# Editing a nanobody against a PilZ domain protein

The target is a PilZ domain-containing protein from Methylomonas, and the sequence used here may be a single domain of it.

Target sequence: MTPKDLPMIDFDELDLEIELDSLLINKRISVRYRRNDIQAMLKTRSFLFPRLFRVALLDISSKGAAIISHKKLRSNSRVSFFLQFKDGRRFTISGKVANTQAAPRYGLKFDTYQTELAEHLLHTQTDLLFG

The site lies mainly near the target's N-terminus, where helices and loops present a mix of hydrophobic and charged side chains. The binder is a 121-residue nanobody with three binding loops, CDR1, CDR2 and CDR3.

Starting binder: QVQLVESGGGLVQAGGSLRLSCAASGFTDGILIMAWYRQAPGKEREWVAAILTGSSSTRYADSVKGRFTISRDNAKNTVYLQMNSLKPEDTAVYYCNVLAISEDEYLGNYWGQGTQVTVSA

Co-folded model of the target and the binder:
Amino acid sequence: MTPKDLPMIDFDELDLEIELDSLLINKRISVRYRRNDIQAMLKTRSFLFPRLFRVALLDISSKGAAIISHKKLRSNSRVSFFLQFKDGRRFTISGKVANTQAAPRYGLKFDTYQTELAEHLLHTQTDLLFG
Amino acid sequence: QVQLVESGGGLVQAGGSLRLSCAASGFTDGILIMAWYRQAPGKEREWVAAILTGSSSTRYADSVKGRFTISRDNAKNTVYLQMNSLKPEDTAVYYCNVLAISEDEYLGNYWGQGTQVTVSA
Repeated sequence: MTPKDLPMIDFDELDLEIELDSLLINKRISVRYRRNDIQAMLKTRSFLFPRLFRVALLDISSKGAAIISHKKLRSNSRVSFFLQFKDGRRFTISGKVANTQAAPRYGLKFDTYQTELAEHLLHTQTDLLFG
Repeated sequence: QVQLVESGGGLVQAGGSLRLSCAASGFTDGILIMAWYRQAPGKEREWVAAILTGSSSTRYADSVKGRFTISRDNAKNTVYLQMNSLKPEDTAVYYCNVLAISEDEYLGNYWGQGTQVTVSA
């Protein structure tokens, strides 16, 4: 059982950030994060009605996301994915709905590796960096 | 599956030495930081030493600088803590800690079960 109250590692913050960037970001390794500080919205293609709506974010990485959607989504359909972090940082990402197993949980696959998102996720992930 | 196997604890007289080992398995290239913590009776667990697997950079708590040395085996995910000039104040349960990527691709902290080090006056 991992104690939540362990003392922080006494590293130079710059050295730790450089090391983690080298190991993860520079090598474009994808890591999945469970976060509660990110609001997510999805936009689907529609010519008749606006299709922008809020979704629940289950996890997120530089290459995709797992979401809960109250609207039914078709496999392989194209979407725009909007993220807003509690610190105000925003991302807009193009992608598509992955092949899904069951509503209401869907996967999103981004068109490209999202370097700036990966950096922001890593640099703002508090629970793992401070032990 | 992540597994941390600790060894090397025991009873030693003040001024003596012990070498702790921690073997980590269950990741391919996912281990980022390997560290030692300790917890004395009635006290909070405290950080002792760490090694960054990328650069092999090492860091130490002030209370152990010059007496303890952390190192790792480049061929294995095994970390060592060489403890010299031991003092009764070093008596504690020593825990191995690993910051790593799990096989489910989540970044997490992992802990060993601990090994007792007792330094008699």

All structures and outcomes here are computed, not measured. Each candidate is made from the parent sequence, the best design so far, and compared with it. Edited positions always belong to the binder, and numbering is sequential along each chain, with no antibody scheme.

## 1. Positions 52, 54 and 108

Q: Are L to E at position 52, G to R at position 54 and G to P at position 108 likely to hurt the interaction?

A: Yes, they are predicted to hurt it. In the parent sequence, L52 rests against target F11 and E19, the backbone of G54 hydrogen-bonds to E19, and G108 has no lasting contact. The candidate has no reliable pose. A new negative charge near target E19 may be unwelcome, but the edits cannot be judged separately.

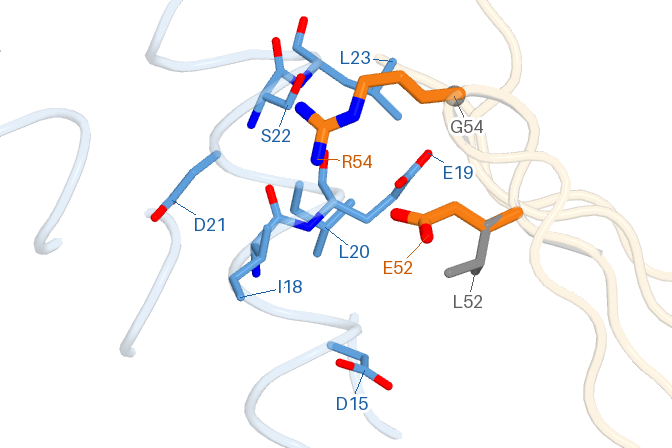
L to E at position 52 and G to R at position 54, overlaid on the parent pose near target D15, E19 and L23, with old side chains gray, new ones orange and target residues blue. Throughout, dashed lines are the polar contacts of just the one model drawn; only those that persist from model to model count as bonds in the text.

## 2. Positions 54 and 105

Q: Is binding gained or reduced with G to P at position 54 and E to I at position 105?

A: Reduced, by prediction. Proline lacks a backbone NH, which could cost position 54 its hydrogen bond to target E19. Binder E105 pairs backbones with target R32 and lies against it, and isoleucine removes a charge that complements arginine. Either edit could matter, and no trustworthy pose emerges.

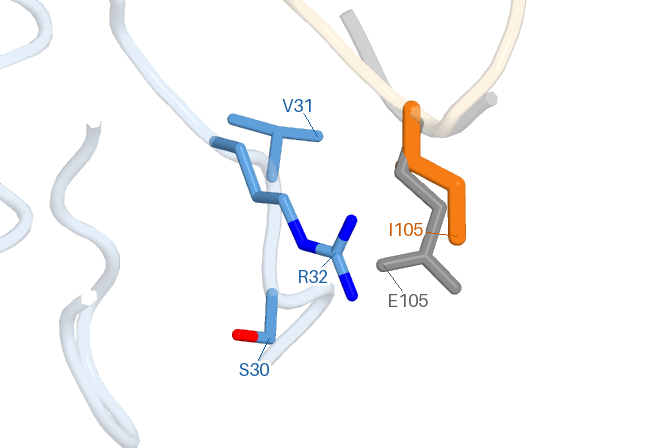
E to I at position 105, beside target S30, V31 and R32.

## 3. Position 106

Q: Is the version with Y to E at position 106 a better binder than the parent sequence?

A: Yes, it is predicted to be better. Y106 in CDR3 lies against target R32 and R34 and hydrogen-bonds to target D59. Glutamate trades these for a salt bridge with R34, suggesting that this basic patch suits an acidic partner.

The pose also shifts. Binder I101 gains target I29 and binder E105 gains S30 and V31, while contacts with target L6, L24 and L128 are lost. This candidate becomes the parent sequence.

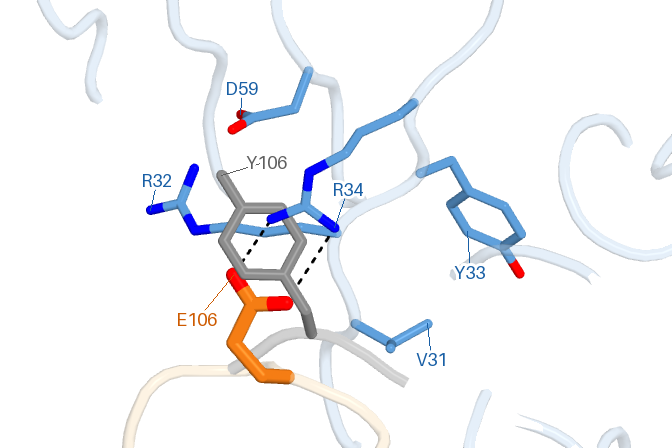
Y to E at position 106, with target R32, R34 and D59.

## 4. Positions 51, 54 and 57

Q: Would I to Q at position 51, G to I at position 54 and S to T at position 57 compromise the binder's hold?

A: Unlikely; the predicted hold tightens. I54 keeps the backbone bond to target E19 and adds a side chain that covers E19, S22 and L23 on the helix. T57 settles against target F11, which serine only grazed. Q51 brushes F11, where isoleucine had no lasting contact, and binder T53 gains a backbone bond to E19.

Fuller packing by CDR2 plausibly explains the gain, though no single edit is isolated. All three are carried forward.

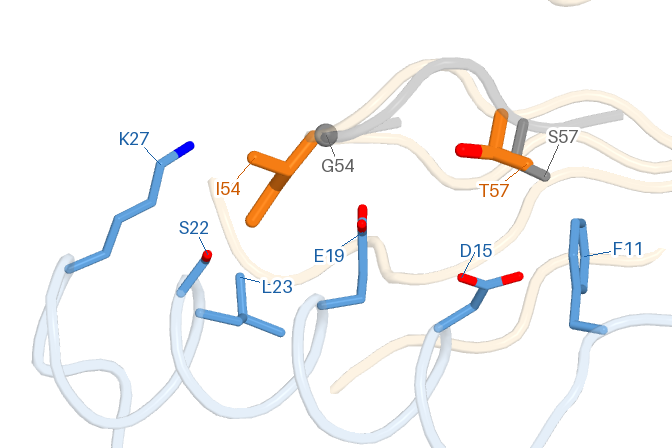
G to I at position 54 and S to T at position 57, with target F11, E19, S22 and L23.

## 5. Position 104

Q: Is D to W at position 104 likely to hurt the interaction?

A: Yes, the predicted harm is large. Binder D104 has a backbone hydrogen bond with target R32, and the tryptophan candidate finds no dependable pose. That bond alone does not explain the result. Lost negative charge near arginine, or added bulk, may be responsible.

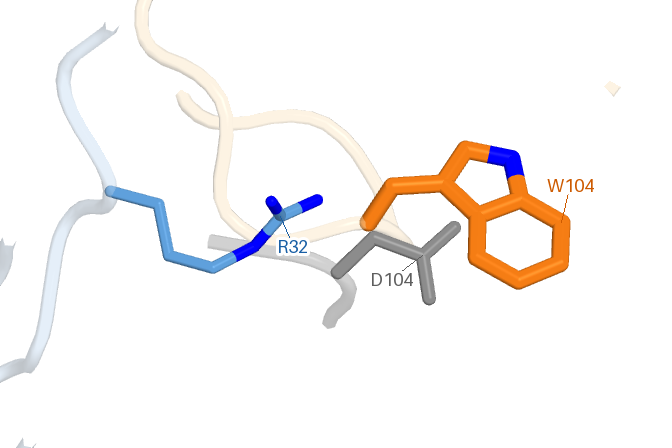
D to W at position 104, beside target R32.

## 6. Position 54

Q: Is binding gained or reduced with I to V at position 54?

A: Greatly reduced, in the prediction. Valine keeps the backbone bond to target E19 and the packing on E19 and S22, but no longer reaches L23. Elsewhere, binder L52 loses target D15 and binder I33 gains target L16. Isoleucine's extra carbon appears valuable for reaching the hydrophobic L23.

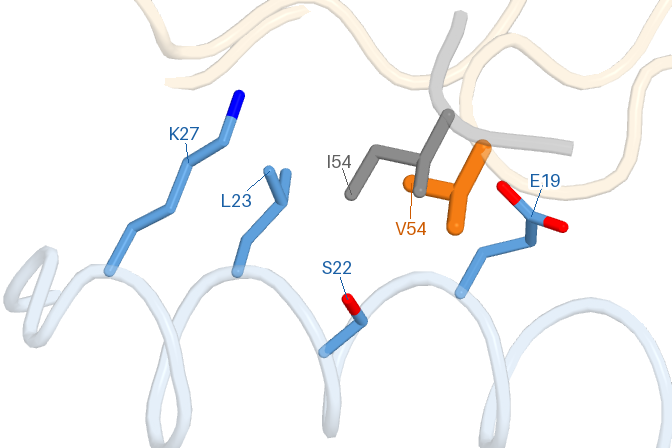
I to V at position 54, with target E19, S22, L23 and K27.

## 7. Positions 30 and 59

Q: Does G to L at position 30 with R to Y at position 59 make a better binder?

A: No, it is predicted to be far poorer. G30 in CDR1 only skims target L23. Binder R59 hydrogen-bonds to the backbone of target D10 and lies along D10 and F11. The candidate cannot be placed with confidence. Tyrosine gives up a positive charge beside an acidic loop, while leucine may restrict CDR1, so the cause is unresolved.

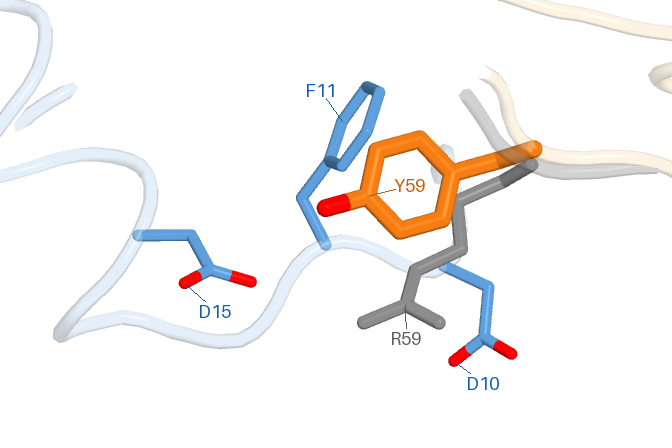
R to Y at position 59, overlaid on the parent pose near target D10, F11 and D15.

## 8. Positions 32 and 52

Q: Would L to I at position 32 and L to M at position 52 compromise the hold?

A: Yes, the modelled hold weakens. I32 meets target E19, L20 and L23 just as leucine does. M52 keeps target F11, D15 and E19 and adds L16. These contacts do not explain the decline, and touching more residues need not mean a better fit.

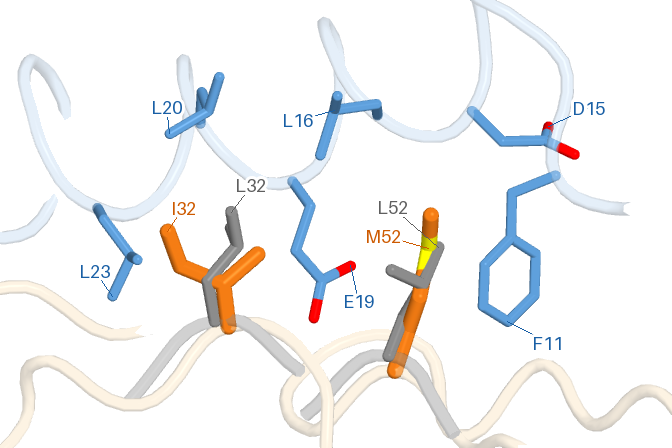
L to I at position 32 and L to M at position 52, with target F11, L16, E19, L20 and L23.

## 9. Positions 53 and 107

Q: Are T to K at position 53 and L to F at position 107 likely to hurt the interaction?

A: No, they are predicted to help. L107 makes only glancing contact with target V31, L128 and L129, whereas F107 nestles against M1, D5 and V31. K53 keeps threonine's backbone bond to target E19. Binder T57 also gains target D15, and binder E105 gains a hydrogen bond to target S30.

The ring may fill space that leucine leaves open, and lysine may suit the acidic helix, but their shares are unknown. Both edits join the parent sequence.

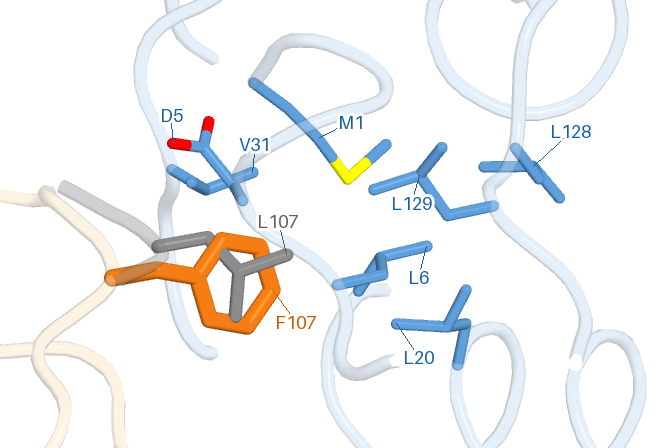
L to F at position 107, with target M1, D5, V31, L128 and L129.

## 10. Positions 29 and 32

Q: Is binding gained or reduced with D to S at position 29 and L to M at position 32?

A: Predicted binding is sharply reduced. Serine loses the faint contact that D29 has with target L23 and I29. M32 keeps target E19 and L20 but exchanges L23 for L16. Target P7 loses binder I33 and L99 and gains binder Y37, while binder T57 loses target D15. Slipping off L23 may unsettle the interface, though either edit could contribute.

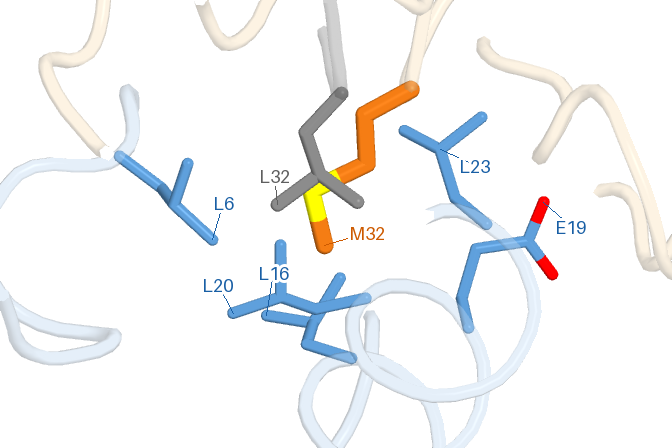
L to M at position 32, with target L16, E19, L20 and L23.

## 11. Positions 29 and 107

Q: Is the version with D to T at position 29 and F to D at position 107 a better binder?

A: No, it is expected to be much poorer, and its pose is uncertain. Binder D29 is only lightly engaged, but F107 sits against target M1, D5 and V31. Aspartate there would remove the ring and bring like charge toward D5. That is a plausible cause, although the edit at 29 may share in it.

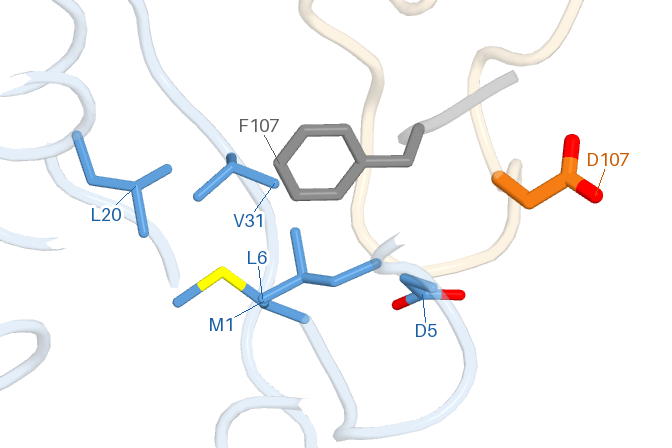
F to D at position 107, overlaid on the parent pose near target M1, D5 and V31.

## 12. Position 52

Q: Would L to V at position 52 compromise the hold?

A: Yes, severely, according to the model. Binder L52 spans target F11, D15 and E19, and no credible pose is found with valine. Valine is hydrophobic too, but it is shorter and branches nearer the backbone, so it may fail to bridge these residues.

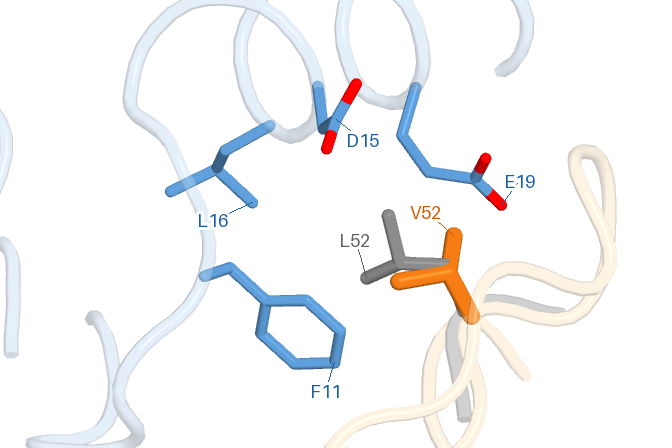
L to V at position 52, overlaid on the parent pose near target F11, D15 and E19.

## 13. Positions 32, 50 and 99

Q: Are L to I at position 32, A to T at position 50 and L to I at position 99 likely to hurt the interaction?

A: Yes, they are predicted to hurt it badly. In the parent sequence, L32 lies on the target helix, A50 against target I9 and F11, and L99 against target P7. Each edit adds a branch next to the backbone, which may crowd a close fit. Without a reliable pose or separate tests, no one edit can be blamed.

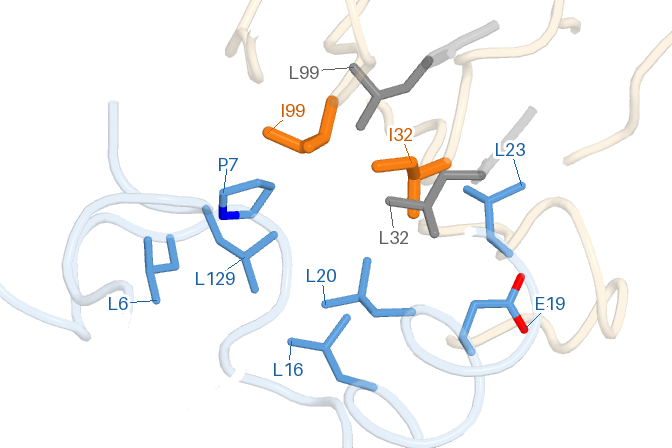
L to I at positions 32 and 99, with target P7, E19, L20 and L23.

## 14. Position 52

Q: Is binding gained or reduced with L to F at position 52?

A: Strongly reduced, by prediction. Leucine's packing on target F11, D15 and E19 gives way to an unresolved pose. Since both the smaller valine and the larger phenylalanine fare badly, this space seems to select for shape as well as hydrophobicity.

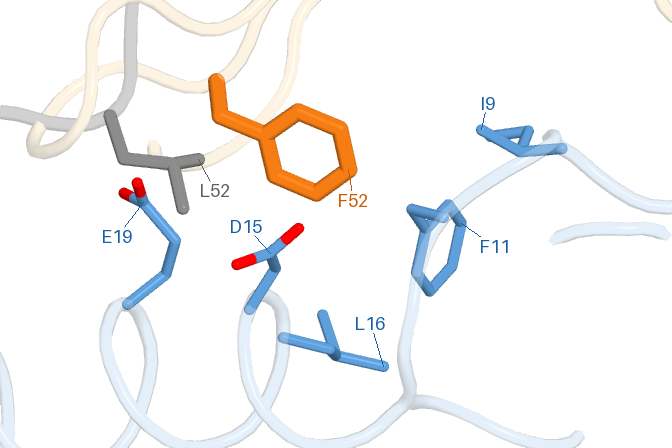
L to F at position 52, with target F11, D15, L16 and E19.

## 15. Position 52

Q: Does L to T at position 52 make a better binder?

A: No, the predicted binding is far poorer, with no convincing pose. Threonine is shaped much like valine, so it probably also falls short of leucine's reach across target F11, D15 and E19. Its hydroxyl evidently does not compensate.

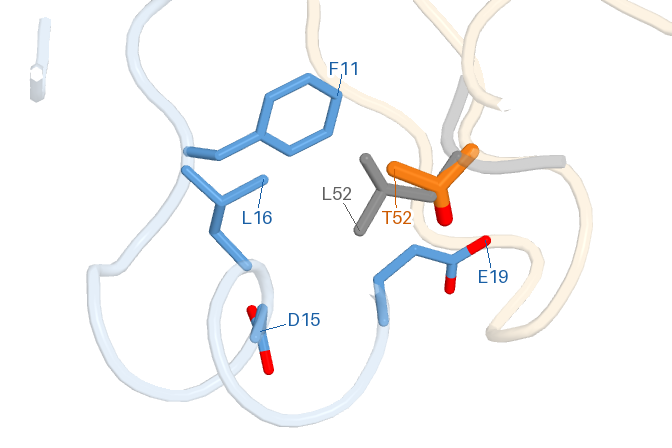
L to T at position 52, overlaid on the parent pose near target F11, D15 and E19.

## 16. Positions 54 and 57

Q: Would I to V at position 54 and T to S at position 57 compromise the hold?

A: Yes, the computed hold is much weaker. In the parent sequence, I54 covers target E19, S22, L23 and K27, and T57 meets target F11 and D15. Each edit trims one carbon, and no firm pose remains. Valine alone is already costly in candidate 6, so serine's part is unclear.

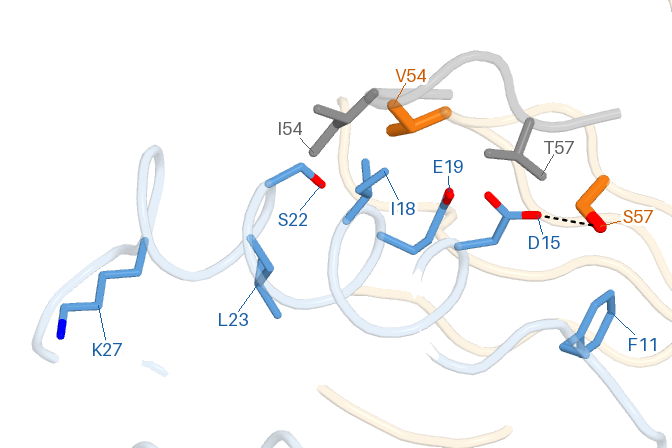
I to V at position 54 and T to S at position 57, with target F11, D15, E19, L23 and K27.

## 17. Positions 30, 32 and 55

Q: Are G to L at position 30, L to F at position 32 and S to Y at position 55 likely to hurt the interaction?

A: Yes, a large loss is predicted. Binder G30 grazes target L23 and I29, L32 rests on the helix, and S55 hydrogen-bonds to target E19 through backbone and side chain. All three replacements are bulkier and may crowd the helix, but the candidate has no dependable pose to confirm this.

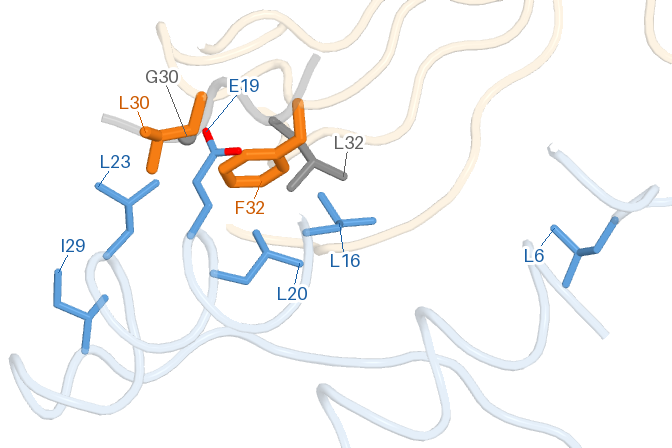
G to L at position 30 and L to F at position 32, with target E19, L20, L23 and I29.

## The best design

Candidate 9 is the best overall. Its predicted binding is far better than the starting binder's, and its interface is modelled with confidence. It carries Q51, K53, I54, T57, E106 and F107.

Final binder: QVQLVESGGGLVQAGGSLRLSCAASGFTDGILIMAWYRQAPGKEREWVAAQLKISSTTRYADSVKGRFTISRDNAKNTVYLQMNSLKPEDTAVYYCNVLAISEDEEFGNYWGQGTQVTVSA

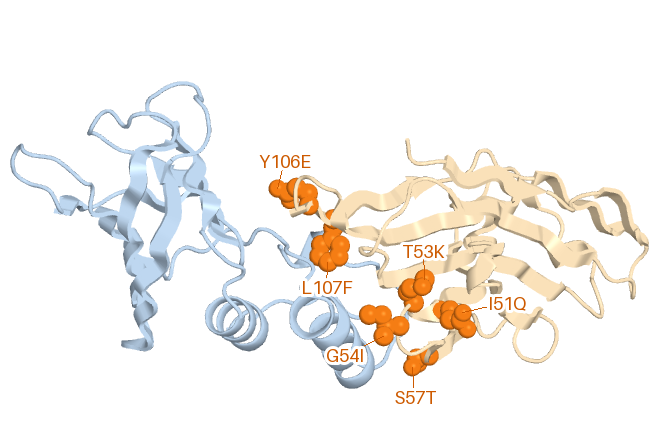
The whole final complex, with the target pale blue, the binder pale orange and the side chains that differ from the start as orange spheres.

## What this target wants

On the target helix, the predictions favor closely fitted aliphatic side chains: leucine at binder position 52, isoleucine at 54 to reach target L23, and probably leucine at 32, though that position is never edited alone. Binder positions 53 to 55 hold target E19 through backbone hydrogen bonds, helped by the S55 side chain. Binder I33, W47, A50, T57, R59 and L99 cover the target stretch from P7 to F11.

In CDR3, the predictions favor acidic residues at 104 to 106, facing target R32 and R34. Hydrophobic neighbors complete this patch, with binder I101 against target I29 and V31, and binder F107 against target M1, D5 and V31.

The predictions argue against resizing position 52, shortening I54 or putting tryptophan at 104. With less certainty, because the edits come in groups, they also disfavor negative charge at 107, loss of charge at 59 or 105, proline at 54, and added bulk at 30, 32 or 55.